# A nanobody against archaeal histone A2

The starting design is a 126-residue nanobody modelled against histone A2 from the archaeon Candidatus Prometheoarchaeum syntrophicum. Nothing here is measured in a lab: every structure and outcome is a computed prediction.

Target sequence: MAKKKSKKIIINSKSQTNFMSKAPIKRFMKEQGASLVSDGAIELLIEQLEMQAKRTTKKALSLVKDEKRKRLSADDIVWASRE

Starting binder: QVQLVESGGGLVQAGDSLRLSCAASGRTDDIWVVAWFRQAPGKEREFVAAIRWIRGTTYYADSVRGRFTISKDNAKNTVNLRMNSLKSEDTAIYYCAALVQLRPLDDITESLFDYWGQGTQVTVSS

Predicted complex (target, then binder):
């Protein structure tokens, strides 16, 4: 049975301030043993890492607010990183 | 548990512009991608445009590239679709959809998306 052809998608991205750069992440992935790394793999890893950083920061900030403090400290990150 | 509500549809003339909005609520921190799809009478639902929630990378169907612009308003948890140079073939019900899992976007089909809005009608008359 022949597979339906998917529609072509044109990627048209505008530069926004990205928090993580591709080159350092690619270098890190290679140092972990990934001899060849596609652009798609780098981009998806960055997406995952930025989402995790957002979630951890929001969780840590909730503790700061609950304790009526102003500064987010390393201890708040330790607490927010627990599963 | 993401809720999506579209707005901004209506009746316009060919050549006009129109802006659709998709308001997201509920567990919006779970959203990875928001997309617009459309369905014309008698046709299958087709991809229009998508945006990655955090990085803002945009994707367009070939039929709308250069005429439509998808954007995100971070303050309002909304995604907008600005439609310029509208044609009669753009007449459809437009649906907003959210993907709440990390996936590559090599091929954007409706089956990828977990949550859907009710749709908003756009009618373009000659």
């Amino acid at each position: 049975m022949a597979k339906k052809k998917s529609k072509k998608i044109i990627i048209n991205s505008k530069s926004q301030t990205n928090f993580m750069s591709k080159a350092p992440i690619k270098r890190f992935m290679k140092e972990q043993g990934a001899s060849l790394v596609s652009d798609g793999a780098i981009e998806l890893l960055i997406e995952q890492l930025e989402m995790q950083a957002k979630r951890t920061t929001k969780k840590a900030l909730s503790l700061v607010k609950d304790e009526k403090r102003k500064r987010l400290s390393a201890d708040d990150i330790v607490w927010a990183s627990r599963e | 548990q993401v809720q999506l509500v579209e707005s901004g549809g209506g009746l316009v003339q060919a050549g006009d512009s129109l802006r659709l909005s998709c308001a997201a609520s509920g567990r919006t921190d779970d959203i990875w991608v928001v997309a617009w799809f459309r369905q014309a009478p008698g046709k299958e639902r087709e991809f229009v445009a998508a945006i990655r929630w955090i990085r803002g990378t945009t994707y367009y169907a070939d039929s709308v590239r250069g005429r439509f612009t998808i954007s995100k308003d971070n303050a309002k948890n909304t995604v907008n679709l600005r439609m310029n140079s509208l044609k009669s073939e753009d007449t459809a019900i437009y649906y907003c959809a959210a993907l709440v899992q990390l996936r590559p976007l090599d091929d954007i089909t409706e089956s990828l998306f977990d949550y859907w809005g009710q749709g908003t009608q756009v009618t373009v008359s000659s």

Numbering runs sequentially along each chain, not by an antibody scheme. The binder's Trp32, Arg52, Ile54, Arg55 and Leu102 lie against a target helix, around Glu47, Glu50 and Met51. Binder residues 58 to 60 run beside a target strand, Ile9 to Asn12. Each step edits the binder and is compared with the working design, the best so far.

## The CDR2 and CDR3 loops

Step 1 changes Arg52 to Lys and Ile54 to Lys in CDR2, which makes the binder's predicted binding worse. Arg52 forms a salt bridge with the target's Glu47, and Ile54 rests on its Glu50, Met51 and Lys54. The variant cannot be placed reliably, so its contacts are unknown. Both edits are dropped.

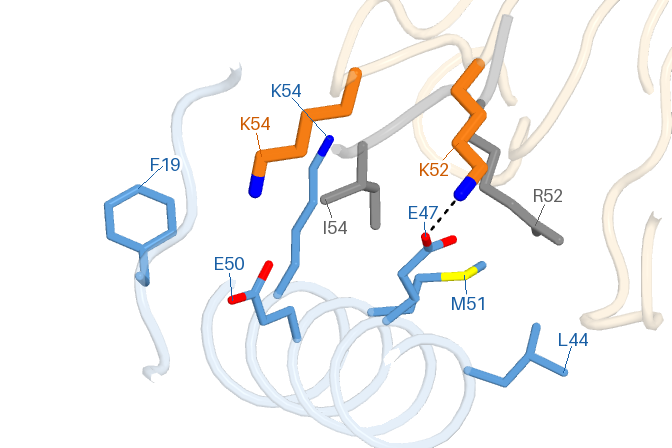
Arg52 to Lys and Ile54 to Lys near target Glu47, Glu50, Met51 and Lys54, with old side chains gray, new ones orange and target residues blue. The close-ups each come from a single predicted structure, whose polar contacts are dashed; the text counts only contacts that most of the models share.

Step 2, Pro104 to Tyr with Asp107 to Thr in CDR3, is worth a look because it leaves predicted binding about the same. Tyrosine lies against the target's Gly40 and Leu44, where proline only brushes Leu44. Position 107 still grazes target Ile9. The added contact brings no evident gain, and neither edit is kept.

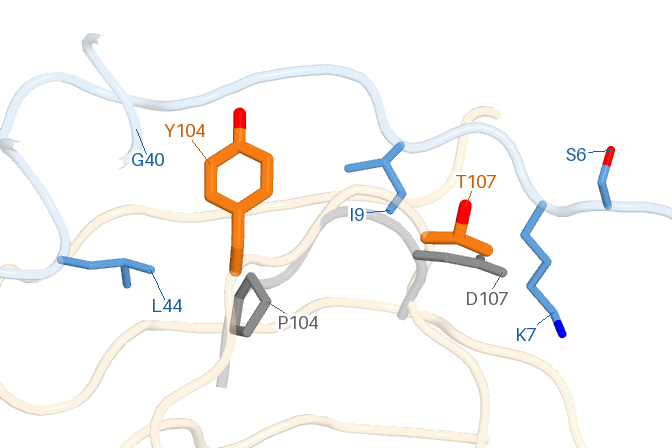
Pro104 to Tyr and Asp107 to Thr near target Ile9, Gly40 and Leu44.

In step 3, the Trp53 to Met variant shows better predicted binding. Tryptophan skims the target's Lys54, and methionine skims Glu47. Binder Ile54 gains contact with Glu47, while Arg52 loses its salt bridge. A slimmer side chain may let CDR2 settle differently. Met53 joins the working design.

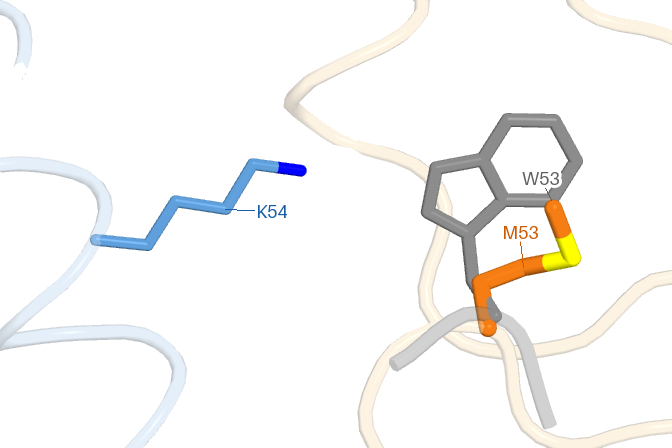
Trp53 to Met beside target Lys54.

With Thr58 to Gln in step 4, predicted binding stays put. Threonine's hydrogen bond to the backbone of target Ser13 gives way to glancing contacts with Ile10, Ile11, Asn12 and Gln16. Thr58 stays.

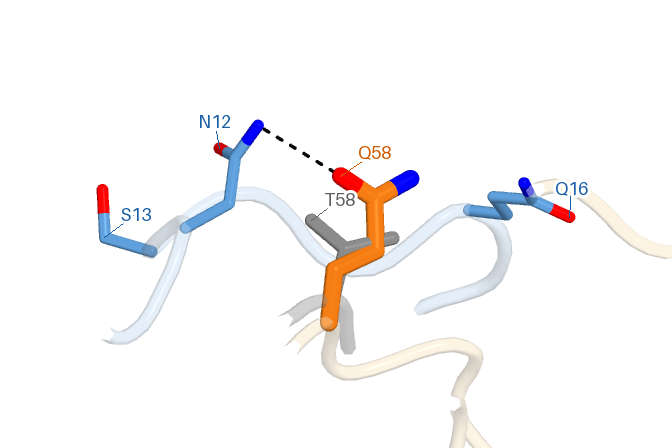
Thr58 to Gln near target Asn12, Ser13 and Gln16.

## The helix face and its neighbours

With Trp32 to Arg and Arg55 to Leu in step 5, the binder is predicted to hold the target more firmly. In CDR1, tryptophan simply lies on the target's Glu47, Gln48 and Met51. Arginine keeps the Met51 contact, pairs with Glu47's charge and hydrogen-bonds to Gln48, despite approaching the target's own Arg55.

In CDR2, leucine gives up arginine's hydrogen bonds to target Gln16, Asn18 and Met20. It bonds backbone to backbone with Thr17 and nestles against Asn18, Glu43, Ile46 and Glu47. Both edits are kept, and neither can take the credit alone.

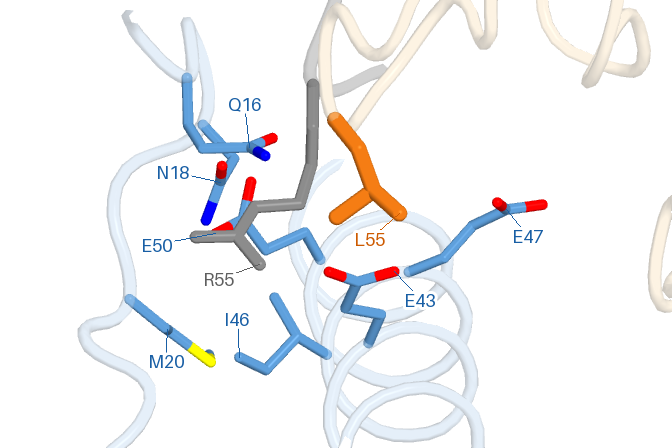
Arg55 to Leu among target Asn18, Glu43, Ile46 and Glu47.

Step 6, Gln101 to Asn in CDR3, makes predicted binding worse. Neither residue has a lasting target contact, yet binder Arg32 loses its salt bridge to Glu47, which suggests an indirect effect. Gln101 stays.

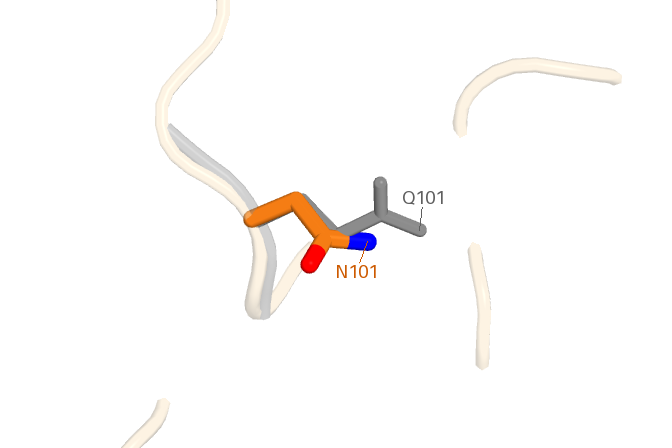
Gln101 to Asn, with no target residue close enough to draw.

Step 7, Thr58 to Gln with Asp107 to Asn, deserves a look because it improves predicted binding. Both residues at 58 pair backbones with target Asn12, but the second hydrogen bond moves from Asn12's backbone to its side chain. Position 107 loses its charge and still grazes Ile9. Since Gln58 alone makes no difference in step 4, the gain may depend on Asn107 or the altered background. Both are kept.

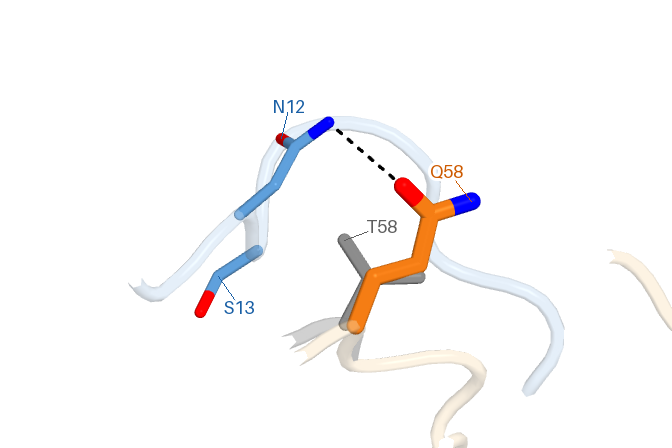
Thr58 to Gln beside target Asn12 and Ser13.

In step 8, the variant with Leu55 to Asn and Asp106 to Leu shows much poorer predicted binding. Asparagine stays with the target's Thr17 and Asn18 but loses leucine's packing on Glu43, Ile46 and Glu47, plausibly because it is small and polar. Position 106 only brushes Ile9 either way. Neither is kept.

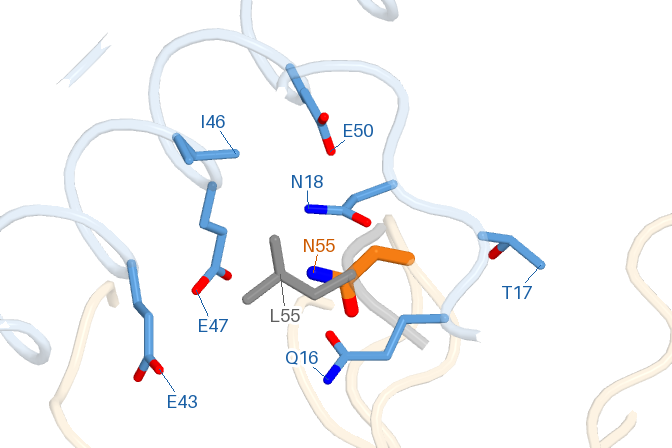
Leu55 to Asn near target Thr17, Asn18, Glu43, Ile46 and Glu47.

With Leu102 to Phe and Asn107 to Phe in step 9, predicted binding goes down sharply. Phe102 keeps leucine's contacts with target Leu44 and Gln48 but loses Glu47, and binder Pro104 comes off Leu44. Phe107 leaves Ile9. The rings may fit CDR3 poorly, and both are dropped.

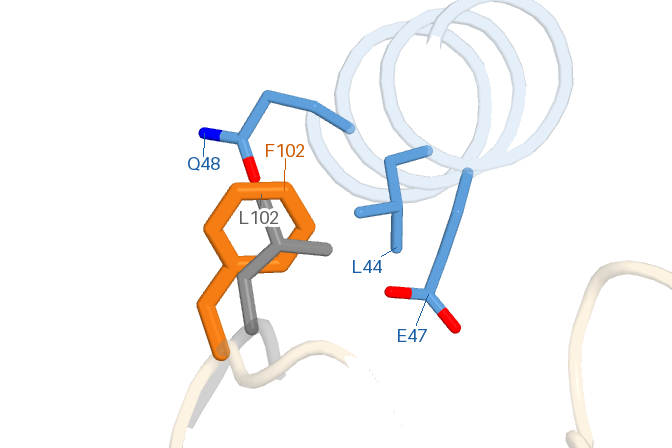
Leu102 to Phe against target Leu44, Glu47 and Gln48.

With Arg32 to Asn and Leu55 to Arg in step 10, the binder is expected to hold the target far less firmly. Short, neutral Asn32 loses the bonds to target Glu47 and Gln48. Binder Arg55 makes a salt bridge with Glu50 and hydrogen bonds along the target's loop, but these apparently cannot offset the losses. Both edits are discarded.

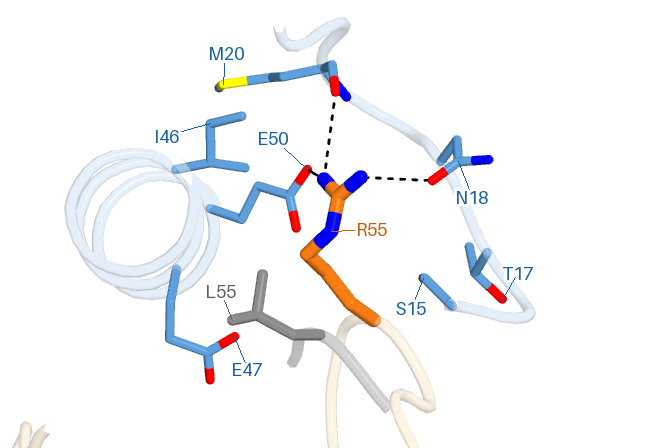
Leu55 to Arg among target Ser15, Thr17, Asn18, Met20 and Glu50.

## The strand and the interface rim

Step 11, Leu55 to Glu with Tyr59 to Leu, makes predicted binding far worse. No dependable pose emerges, so any explanation is tentative. The edits put a negative charge where leucine meets target Glu43 and Glu47, and remove the ring covering Ile9 and Ile11. Neither is kept.

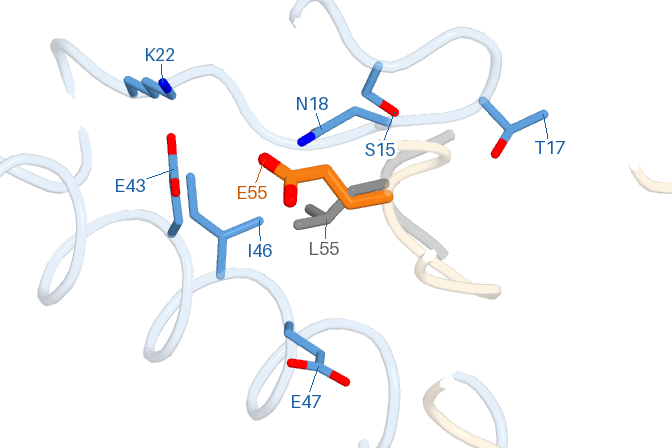
Leu55 to Glu near target Thr17, Asn18, Glu43 and Glu47.

Step 12, Ile31 to Tyr with Ile54 to Gly, merits a look because it greatly impairs predicted binding. Ile31 only brushes target Met51, whereas Ile54 covers Glu47, Glu50 and Met51. Glycine removes that side chain and may loosen the loop, though the variant's pose is too uncertain to tell. Both are dropped.

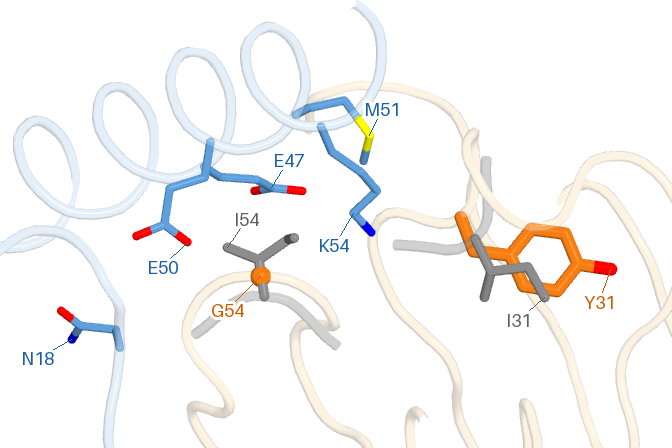
Ile31 to Tyr and Ile54 to Gly near target Glu47, Glu50, Met51 and Lys54.

In step 13, the Met53 to Gln variant shows essentially unchanged predicted binding. Methionine now just grazes target Thr17, and glutamine makes no persistent contact. This fits a position that needs a slim, flexible side chain more than a particular partner. Met53 stays.

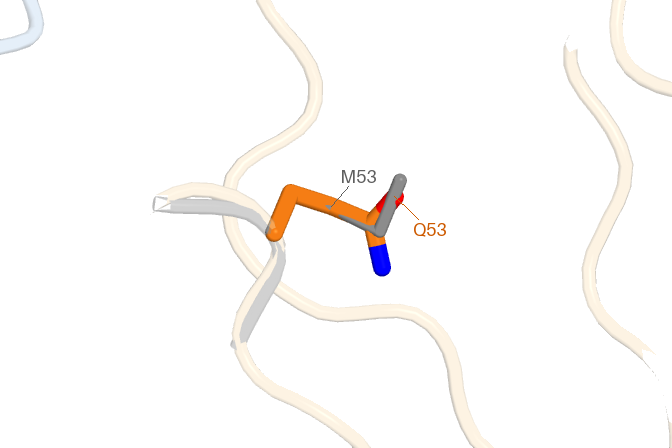
Met53 to Gln, with no target residue close enough to draw.

With Asp30 to Trp and Tyr59 to Thr in step 14, predicted binding falls steeply. Tryptophan cannot make Asp30's salt bridge to the target's Arg55. Threonine merely brushes Ile10, where tyrosine covers Ile9 and Ile11. Either loss could be responsible, and neither edit is kept.

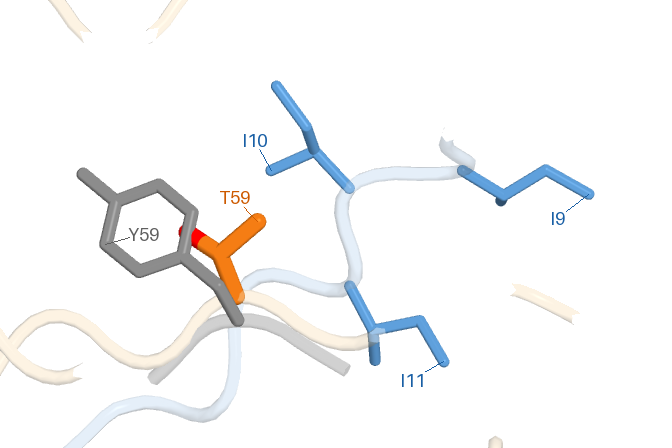
Tyr59 to Thr beside target Ile9, Ile10 and Ile11.

With Ile31 to Tyr and Met53 to His in step 15, the modelled binder holds the target much less firmly. Position 31 still skims target Met51, and position 53 trades a touch on Thr17 for one on Lys54. Nearby, binder Asp29, Arg32 and Leu55 lose their bonds to Lys54, Glu47 and Thr17 respectively, so the rings may disturb the loops. Both are dropped.

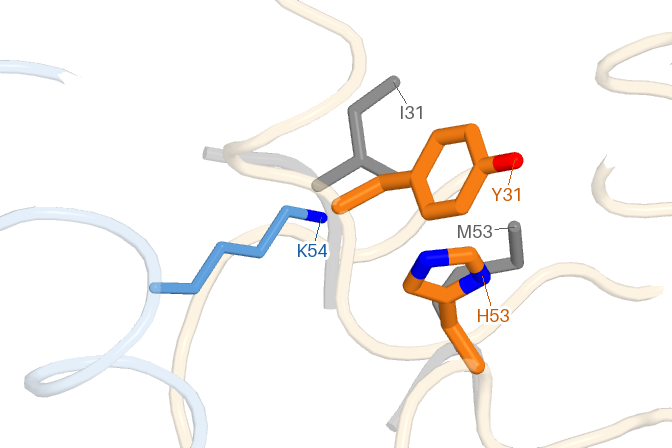
Ile31 to Tyr and Met53 to His near target Lys54.

Step 16, Thr28 to Glu with Pro104 to Val, makes predicted binding better. Position 28 in CDR1 has no stable target contact either way, and valine touches target Leu44 less than proline does. Binder Ile54 gains a backbone hydrogen bond with Asn18, but the edited residues' own contacts do not explain the gain. Both are kept.

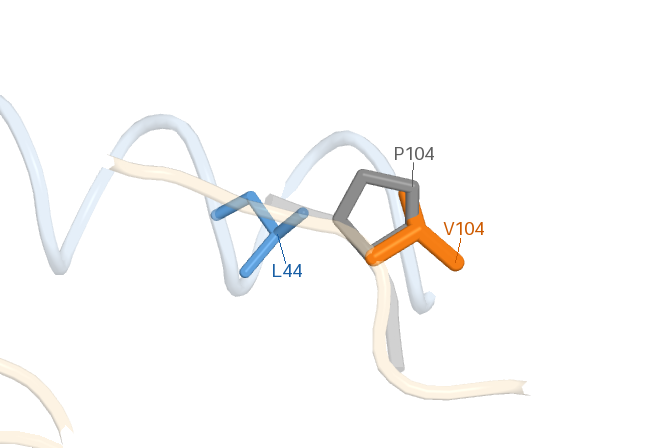
Pro104 to Val beside target Leu44.

Step 17, Leu55 to Met with Gln58 to Phe, repays a look because it impairs predicted binding. Methionine packs much as leucine does, exchanging target Glu47 for Ile46. Phenylalanine leans on Ile11 without glutamine's bonds to Asn12, and binder Tyr60 and Asp62 lose their backbone pairing with Ile10 and Lys8. A loosened strand is a plausible cause. Neither edit is kept.

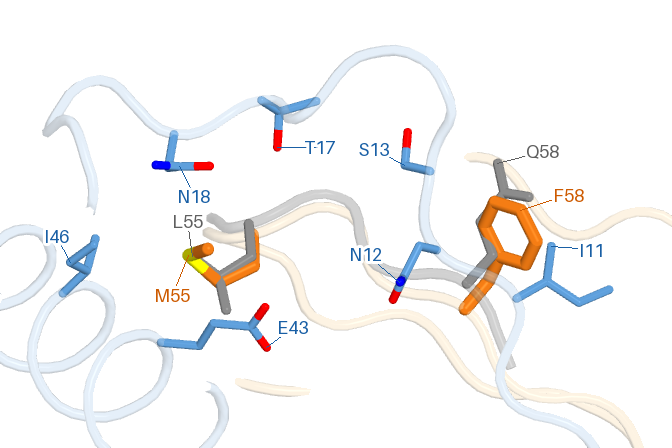
Leu55 to Met and Gln58 to Phe near target Ile11, Asn12, Asn18, Glu43 and Ile46.

In step 18, the variant with Arg32 to Trp and Gln58 to Thr shows far poorer predicted binding. Tryptophan lies on target Glu47, Gln48 and Met51 without arginine's polar bonds. Threonine bonds to Ile11's backbone instead of Asn12. The pose shifts, with binder Tyr60 pairing with Ile9 as though the strand has slipped by one residue. Both edits are discarded.

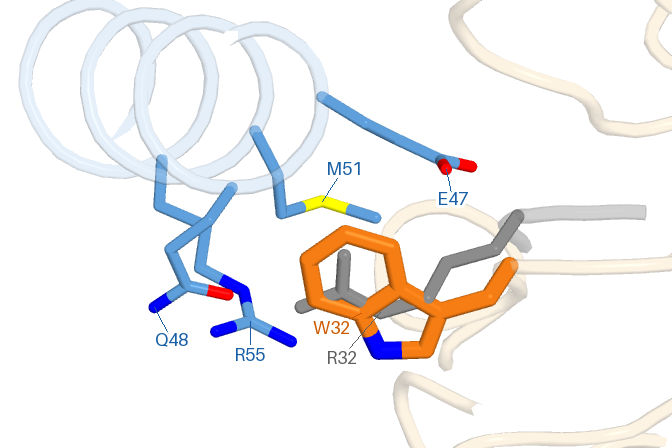
Arg32 to Trp against target Glu47, Gln48, Met51 and Arg55.

## The whole interface

The best design comes from step 16 and carries Glu28, Arg32, Met53, Leu55, Gln58, Val104 and Asn107. It has a confidently modelled interface and is predicted to bind far better than the start.

Final binder: QVQLVESGGGLVQAGDSLRLSCAASGREDDIRVVAWFRQAPGKEREFVAAIRMILGTQYYADSVRGRFTISKDNAKNTVNLRMNSLKSEDTAIYYCAALVQLRVLDNITESLFDYWGQGTQVTVSS

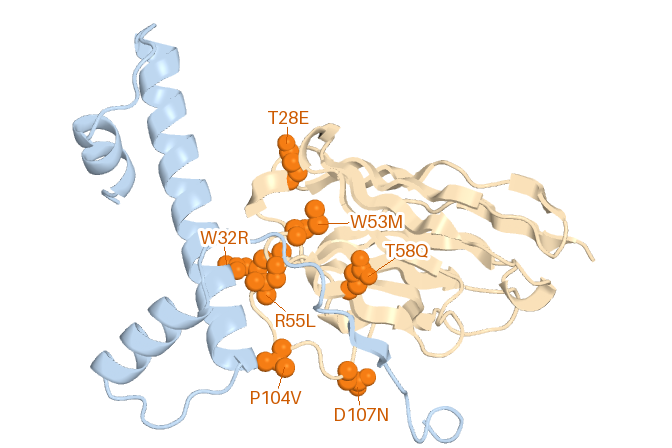
The final complex, with the target pale blue, the binder pale orange and side chains that differ from the start as orange spheres.

Most edits come in pairs, so single-position preferences are inferences. On the helix, the predictions favor charges that complement the target's: binder Arg32 and Arg52 at Glu47, Asp29 at Lys58 and Asp30 at Arg55. Between these they favor aliphatic side chains, with Ile54 on Glu47 and Glu50, Leu55 between Asn18 and the helix, and Leu102 on Leu44 and Glu47.

Along the strand, they favor intact backbone pairing through binder positions 58, 60 and 62, a polar Gln58 at target Asn12, and Tyr59's ring over Ile9 and Ile11. Position 53 does best with flexible Met or Gln.

The predictions weigh against shortening Gln101 and against variants that bring rings to binder positions 31, 53, 58 or 102, put polar or charged residues at 55, replace Ile54 with Gly or Lys, or shrink Tyr59.